The surface covered by this nanobody lay on a bacterial metallopeptidase family protein, possibly a single domain of it. It ran from helices across neighbouring strands to a loop bearing aromatic side chains, and it mixed hydrophobic patches with charged groups.

Target sequence: MIISRSVFERLVVQALDDLPEEFLAALDNVDVVIEREPTREQRLAAGVGGGTLFGLYEGVPQTEREGYGFVLPDKITIFKGPIMRYARTHAEIREIVRDTVIHELAHHFGISDERLRELGRY

Starting nanobody: QLQLVESGGGLVQAGGSLRLSCTASGSSYAMGWFRQGPGKEREFVAVILVITGNTYYVDSVKGRFTISRDNAKNTLYLQMNSLKSEDTAVYYCAAFVQRGGDEELYWGKGTRVTVSS

Predicted starting complex, target first:
Amino acid sequence: MIISRSVFERLVVQALDDLPEEFLAALDNVDVVIEREPTREQRLAAGVGGGTLFGLYEGVPQTEREGYGFVLPDKITIFKGPIMRYARTHAEIREIVRDTVIHELAHHFGISDERLRELGRY
Amino acid sequence: QLQLVESGGGLVQAGGSLRLSCTASGSSYAMGWFRQGPGKEREFVAVILVITGNTYYVDSVKGRFTISRDNAKNTLYLQMNSLKSEDTAVYYCAAFVQRGGDEELYWGKGTRVTVSS
């Protein structure tokens, strides 16, 4: 299926709105951005080599923004291309985004495997 | 490549209000307002994150200025209330764009705000 950037963005927002409360709270200090495809550097940072990468938590380099008096927060990048090649429905897109954000946040903020199993129906 | 067009600047008396607008020609992950007063360097005013909607302000405008964005129109707003003479500046719309790990900052041409007492 072919969907516009704006439709994909709405599906991402809907998926974020459905996150469990502790993950919604974690997003108060983390941005979510959309890119079409991961770079080689992003794939290496994620440790996937030639595999599929749906999203990646990244710190923001401070040196590029210090001159403006504002530093953007860390971000989770959602990769539209990989997700669109895998998903067949809007519901599947939302499910992949939700699961990706949960896993990236859990990995970065140390949310326990016990808690993830309690939420594992996501 | 990304174009930003500001509007809404003008002359206003202290205590008054203005609303600035900025229309973007493309996508970004954050948009914001910066300003440059007479004889000063450009300074941060406010920013909004596109996906989460989180907002950040410089302390001097908290409670007086509100940043917002209309996703459907790709338009950024700055509602400026209780204006003071120190708010006099050229206000610049800015967009933060990430492409393949590289980050670029795009600027509008600016809109002038003059606050008279």

Every structure and every effect on binding described here was inferred by computation, and none was observed experimentally. Residues were numbered sequentially along each chain, without an antibody scheme. Each candidate was made from, and compared with, the best design so far, called the parent.

## Candidate 1: position 98

Swapping the binder's glutamine 98 to tyrosine was predicted to diminish binding. Gln98 had lain against the target's Glu35 and Lys75 and hydrogen bonded to both, as an amide can by being both donor and acceptor. The variant could not be placed reliably, so loss of that pairing was only a possible cause.

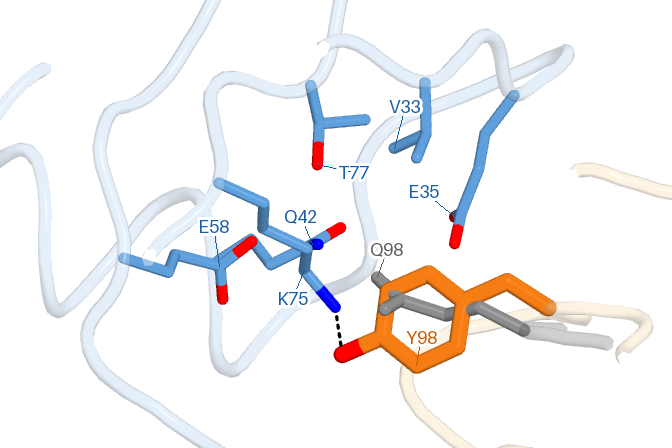
Glutamine 98 to tyrosine, with the old side chain gray, the new one orange, and target residues including Glu35 and Lys75 blue. Here and below, any dashes link polar atoms that lie close in one sampled model; the text follows the consensus of the predictions, so the two can differ.

## Candidate 2: position 54

Asparagine 54 to lysine was predicted to boost binding, and this candidate became the parent. Asn54 had hydrogen bonded to the target backbone at Leu27 and Asp28. Lysine gave up those bonds but stayed against Asp28 and formed a salt bridge with it, a trade that appeared to help in this background.

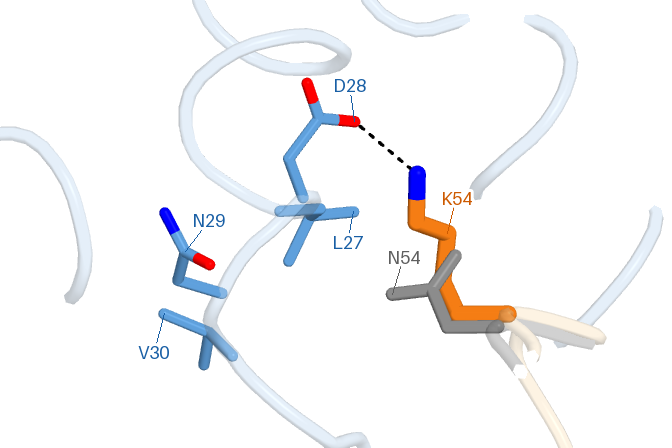
Asparagine 54 to lysine, beside target Leu27, Asp28 and Asn29.

## Candidate 3: position 51

With isoleucine 51 to glutamate, the design was far inferior by the score. Ile51 had rested on the target's Glu9 and Val32. No dependable pose emerged for the variant, but a carboxylate would plausibly have been repelled by Glu9 and poorly solvated against Val32.

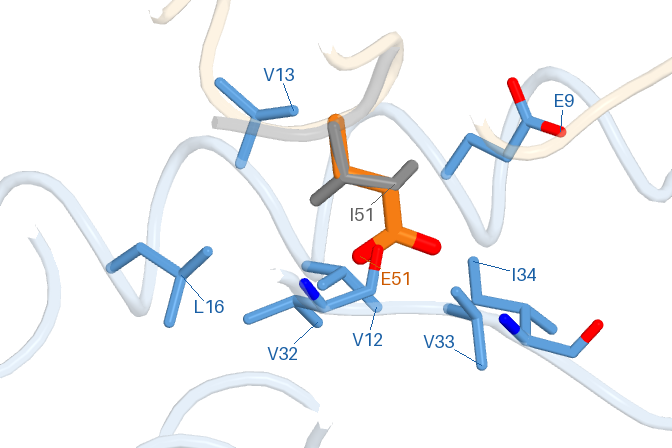
Isoleucine 51 to glutamate, laid onto the parent's pose near target Glu9 and Val32.

## Candidate 4: position 105

Leucine 105 to lysine was predicted to be tolerated, without gain, and the parent stayed. Leu105 had only grazed the target's Tyr68, and lysine brushed Glu66 and Gly67 just as lightly. There was probably little interaction to lose.

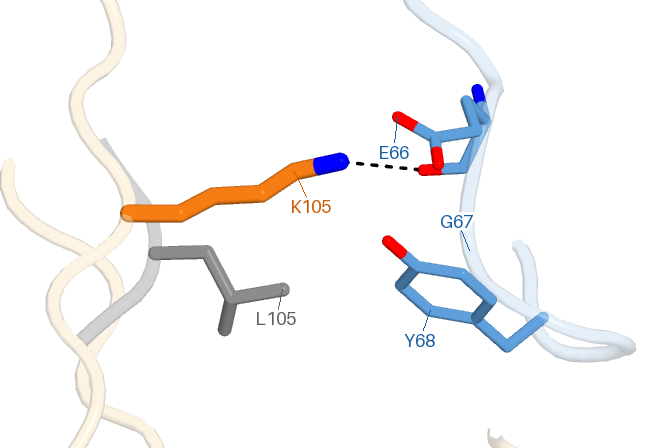
Leucine 105 to lysine, near target Glu66, Gly67 and Tyr68.

## Candidate 5: positions 27 and 29

Serine 27 to threonine and tyrosine 29 to histidine were together predicted to boost binding greatly, and both passed into the new parent. Threonine, with its extra methyl group, settled against the target's Arg5, which serine had scarcely reached. His29 kept tyrosine's contacts with target Val33 and Leu72, and its smaller, polar ring added a hydrogen bond to Asp31.

Elsewhere, the binder's Gln98 gained contact with Val33, its Glu103 reached Leu72, and its Gly100 backbone bonded to Glu35. The pair seemed to improve the fit over a wide area, although neither swap could be credited alone.

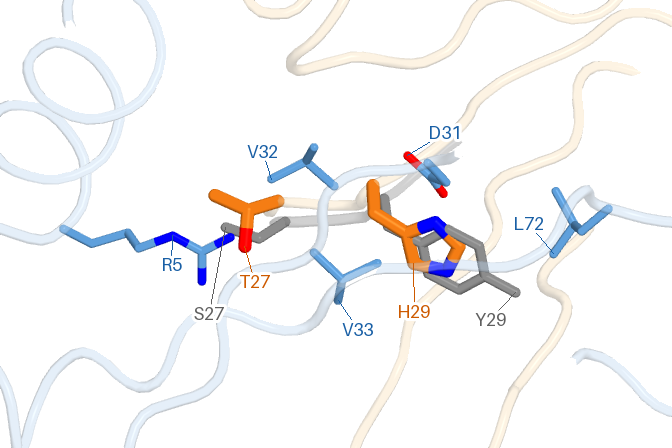
Tyrosine 29 to histidine and serine 27 to threonine, with target Arg5, Asp31, Val33 and Leu72.

## Candidate 6: position 54

Returning lysine 54 to asparagine left the design about level by the score, and the parent kept lysine. The salt bridge to target Asp28 gave way to the earlier bonds with the backbone of Leu27 and Asp28. Lysine's advantage thus seemed to depend on the surrounding sequence, for reasons the contacts did not reveal.

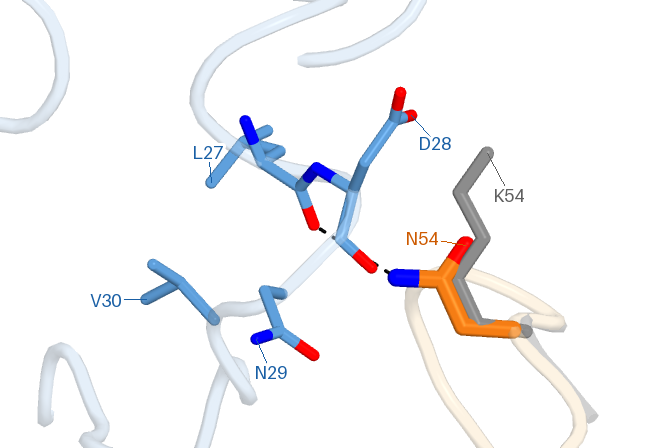
Lysine 54 to asparagine, beside target Leu27, Asp28 and Asn29.

## Candidate 7: positions 27 and 54

Combining threonine 27 to tyrosine with lysine 54 to tryptophan was predicted to be severely damaging. Tyr27 still met the target's Arg5, while Trp54 lay against Asp28 and bonded to its backbone in place of the salt bridge. The binder's His29 also lost contact with target Leu72. Since asparagine had managed without the salt bridge, added bulk at one or both positions was the likelier cause.

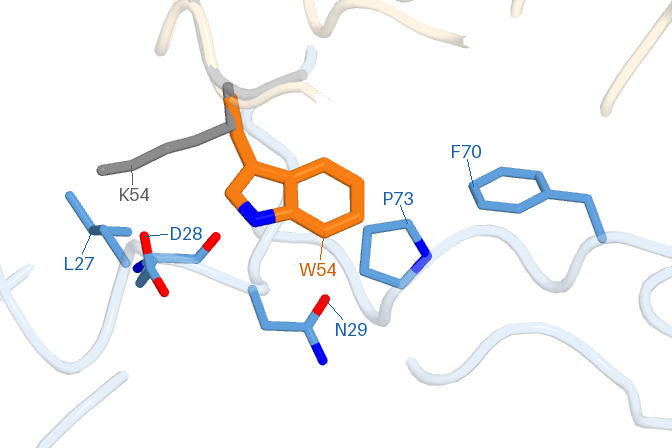
Lysine 54 to tryptophan, with target Asp28, Asn29 and Phe70.

## Candidate 8: position 105

Leucine 105 to lysine, now in the newer parent, was again predicted to be neutral and was not kept. Lysine replaced a faint contact with target Tyr68 by a hydrogen bond to the Glu66 backbone, but the binder's Glu103 lost its salt bridge to target Lys75. The gain and loss may have cancelled.

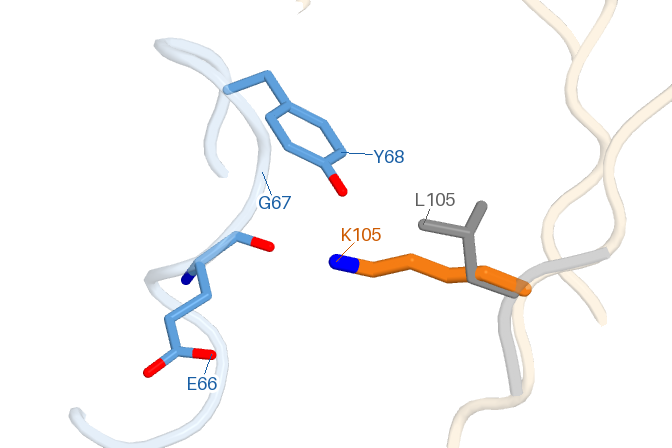
Leucine 105 to lysine, alongside target Glu66, Gly67 and Tyr68.

## Candidate 9: positions 27 and 51

Threonine 27 to asparagine plus isoleucine 51 to serine proved far inferior by the score. In the parent, Thr27 had touched target Arg5, and Ile51 had covered Glu9, Val32 and Ile34. Both swaps removed nonpolar surface, which may have mattered, but the variant's placement was too uncertain to show its contacts.

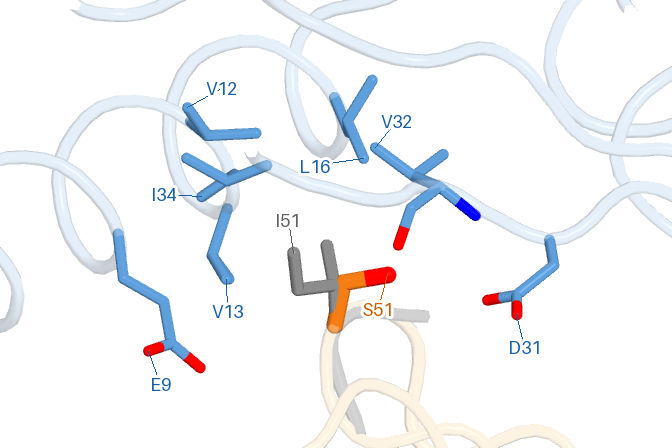
Isoleucine 51 to serine, laid onto the parent's pose near target Glu9, Val32 and Ile34.

## Candidate 10: positions 51 and 56

Predicted binding diminished sharply with isoleucine 51 to tryptophan and tyrosine 56 to methionine. Trp51 kept isoleucine's target partners and added Val13, while Met56 stayed on Phe70 but lacked tyrosine's hydrogen bond to Asn29. Binder Thr27 gained a bond to Arg5, and His29 parted from Leu72. The new contacts evidently did not compensate, perhaps because the large indole disturbed the fit or because the Asn29 bond mattered.

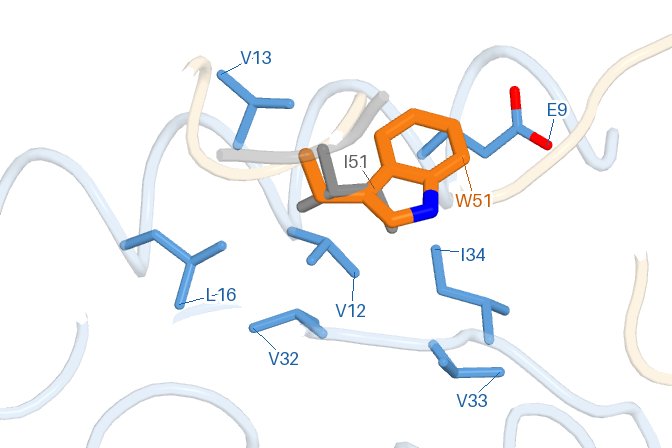
Isoleucine 51 to tryptophan, with target Glu9, Val13, Val32 and Ile34.

## Candidate 11: position 96

Phenylalanine 96 to leucine was, on its own, predicted to be highly damaging. Phe96 had spanned Phe70 and Leu72 in the target's loop, whereas leucine touched Tyr68 and Phe70. Its neighbours rearranged too: the binder's Phe34 and Arg42 lost Tyr68, and His29 lost Leu72. New contacts, including a salt bridge from binder Glu103 to target Arg65, did not offset this. The broad aromatic ring probably helped seat the loop in a way that leucine could not.

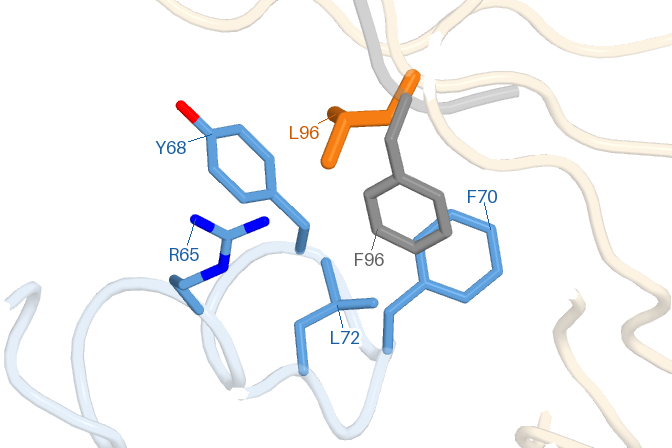
Phenylalanine 96 to leucine, with target Arg65, Tyr68, Phe70 and Leu72.

## Candidate 12: positions 54 and 96

The candidate carrying lysine 54 to arginine and phenylalanine 96 to proline was greatly inferior by the score. Arg54 preserved the salt bridge to target Asp28 and also reached Leu27 and the Leu24 backbone. Pro96 made no lasting contact, and the binder lost the Phe34 contact and Phe44 backbone bond to Tyr68, along with the His29 contact to Leu72. Given candidate 11, removal of the ring was the likelier cause.

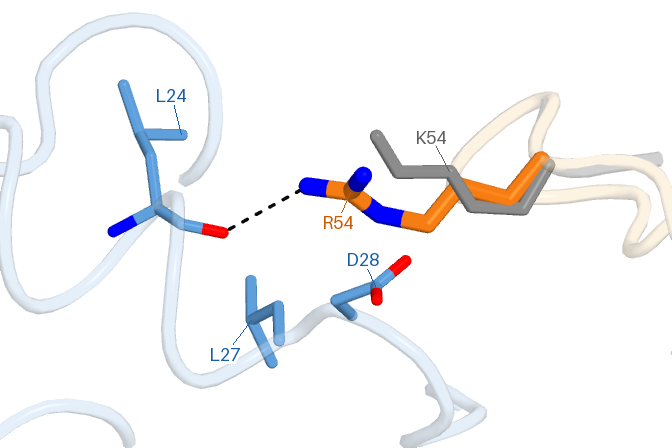
Lysine 54 to arginine, beside target Leu24, Leu27 and Asp28.

## Candidate 13: positions 56 and 101

Tyrosine 56 to phenylalanine, paired with glycine 101 to proline, was predicted to diminish binding. Phe56 remained on target Phe70 but had no hydroxyl for Asn29. Proline, which is rigid and lacks a backbone NH, lost glycine's bond to Glu35. The binder's His29 and Ile51 also slipped off Leu72 and Ile34, respectively. Either swap could have been responsible.

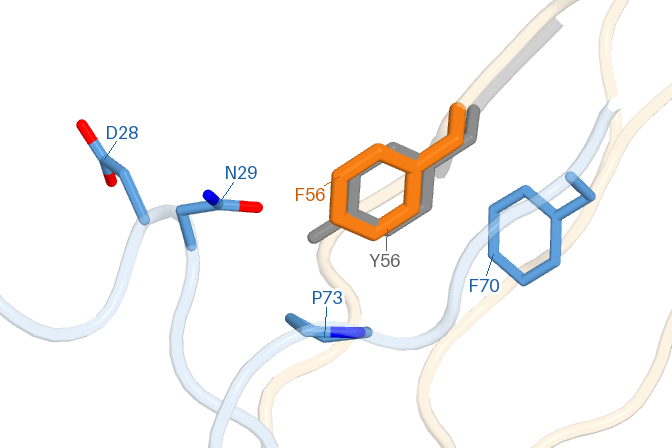
Tyrosine 56 to phenylalanine, near target Asn29 and Phe70.

## Candidate 14: positions 49 and 103

Leucine 49 to glutamate and glutamate 103 to methionine were jointly predicted to be very damaging. Where leucine had rested on target Asp31, Glu49 brought two negative charges together. Met103 still touched Leu72 but could not form the salt bridge to Lys75. Other losses included the bridge from binder Lys54 to Asp28 and the His29 contact with Leu72. Poorer charge matching at both sites was a reasonable explanation.

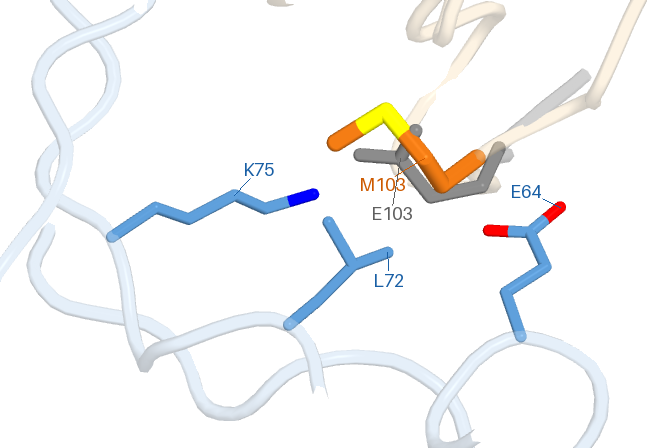
Glutamate 103 to methionine, with target Glu64, Leu72 and Lys75.

## Candidate 15: positions 51 and 105

Isoleucine 51 to valine with leucine 105 to arginine was predicted to be tolerated, leaving the parent in place. Valine held target Glu9 and Val32 but fell short of Ile34, and Arg105 merely skimmed Glu66 and Gly67. Binder Glu103 lost its bridge to Lys75, and Lys54 sat less closely on Asp28. A branched hydrophobic side chain at 51 apparently sufficed, even when shorter.

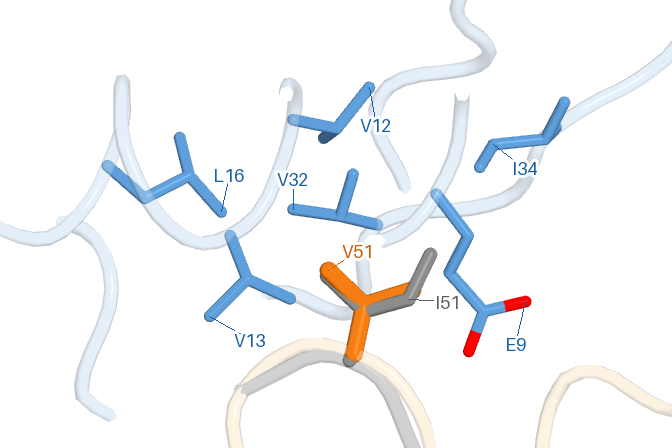
Isoleucine 51 to valine, near target Glu9, Val32 and Ile34.

## Candidate 16: positions 98 and 105

Glutamine 98 to arginine with leucine 105 to phenylalanine was inferior by the score. Gln98 had hydrogen bonded to target Glu35, Lys75 and Thr77. Arginine instead formed a salt bridge with Asp31 and bonded to the Pro73 backbone, while Phe105 found no stable partner. The binder's His29 lost its bond to Asp31 and its contact with Leu72, and Gly101 lost its bond to Glu35. Arginine may have competed with His29 for the same carboxylate.

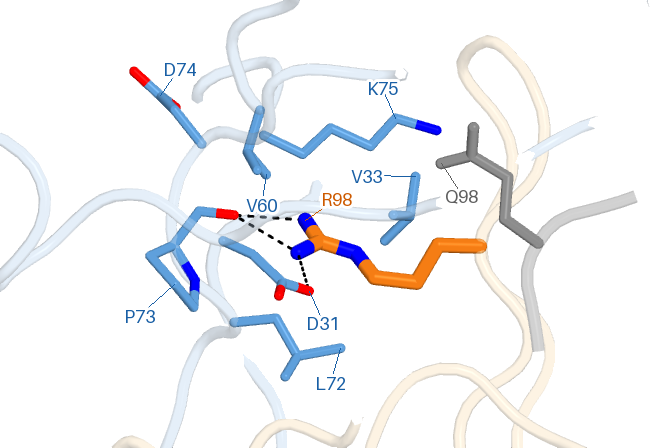
Glutamine 98 to arginine, with target Asp31, Leu72, Pro73 and Lys75.

## What the predictions favored

The best design overall was candidate 5, which carried Thr27, His29 and Lys54 and was far superior to the start by the score.

Final nanobody: QLQLVESGGGLVQAGGSLRLSCTASGTSHAMGWFRQGPGKEREFVAVILVITGKTYYVDSVKGRFTISRDNAKNTLYLQMNSLKSEDTAVYYCAAFVQRGGDEELYWGKGTRVTVSS

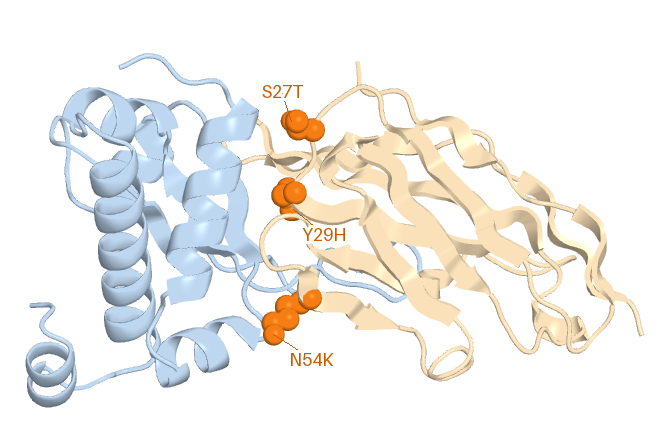
The whole final complex, with the target pale blue, the binder pale orange, and side chains that differ from the start as orange spheres.

The predictions favored a largely aromatic cradle for the target's Tyr68, Phe70 and Leu72. The binder's Phe96 had the clearest support from a single swap, while Phe34, Phe44, Val47 and Trp107 touched the same loop but went untested. Contact between binder His29 and Leu72 vanished in many inferior candidates, suggesting that it marked a well-seated interface.

Along the strands, the favored binder had a compact, branched hydrophobic residue at 51 and glutamine at 98, with His29 and Thr27 as a pair reaching Asp31 and the helical Arg5. Lysine or asparagine suited position 54, and position 105 accepted leucine or a basic residue. Keeping Leu49, Tyr56, Gly101 and Glu103 was supported only by combined swaps.

The predictions disfavored an acid at 51 and loss of the ring at 96. Less directly, they argued against an acid facing target Asp31, bulky aromatics at 27, 51 and 54, and new contacts bought by displacing existing ones.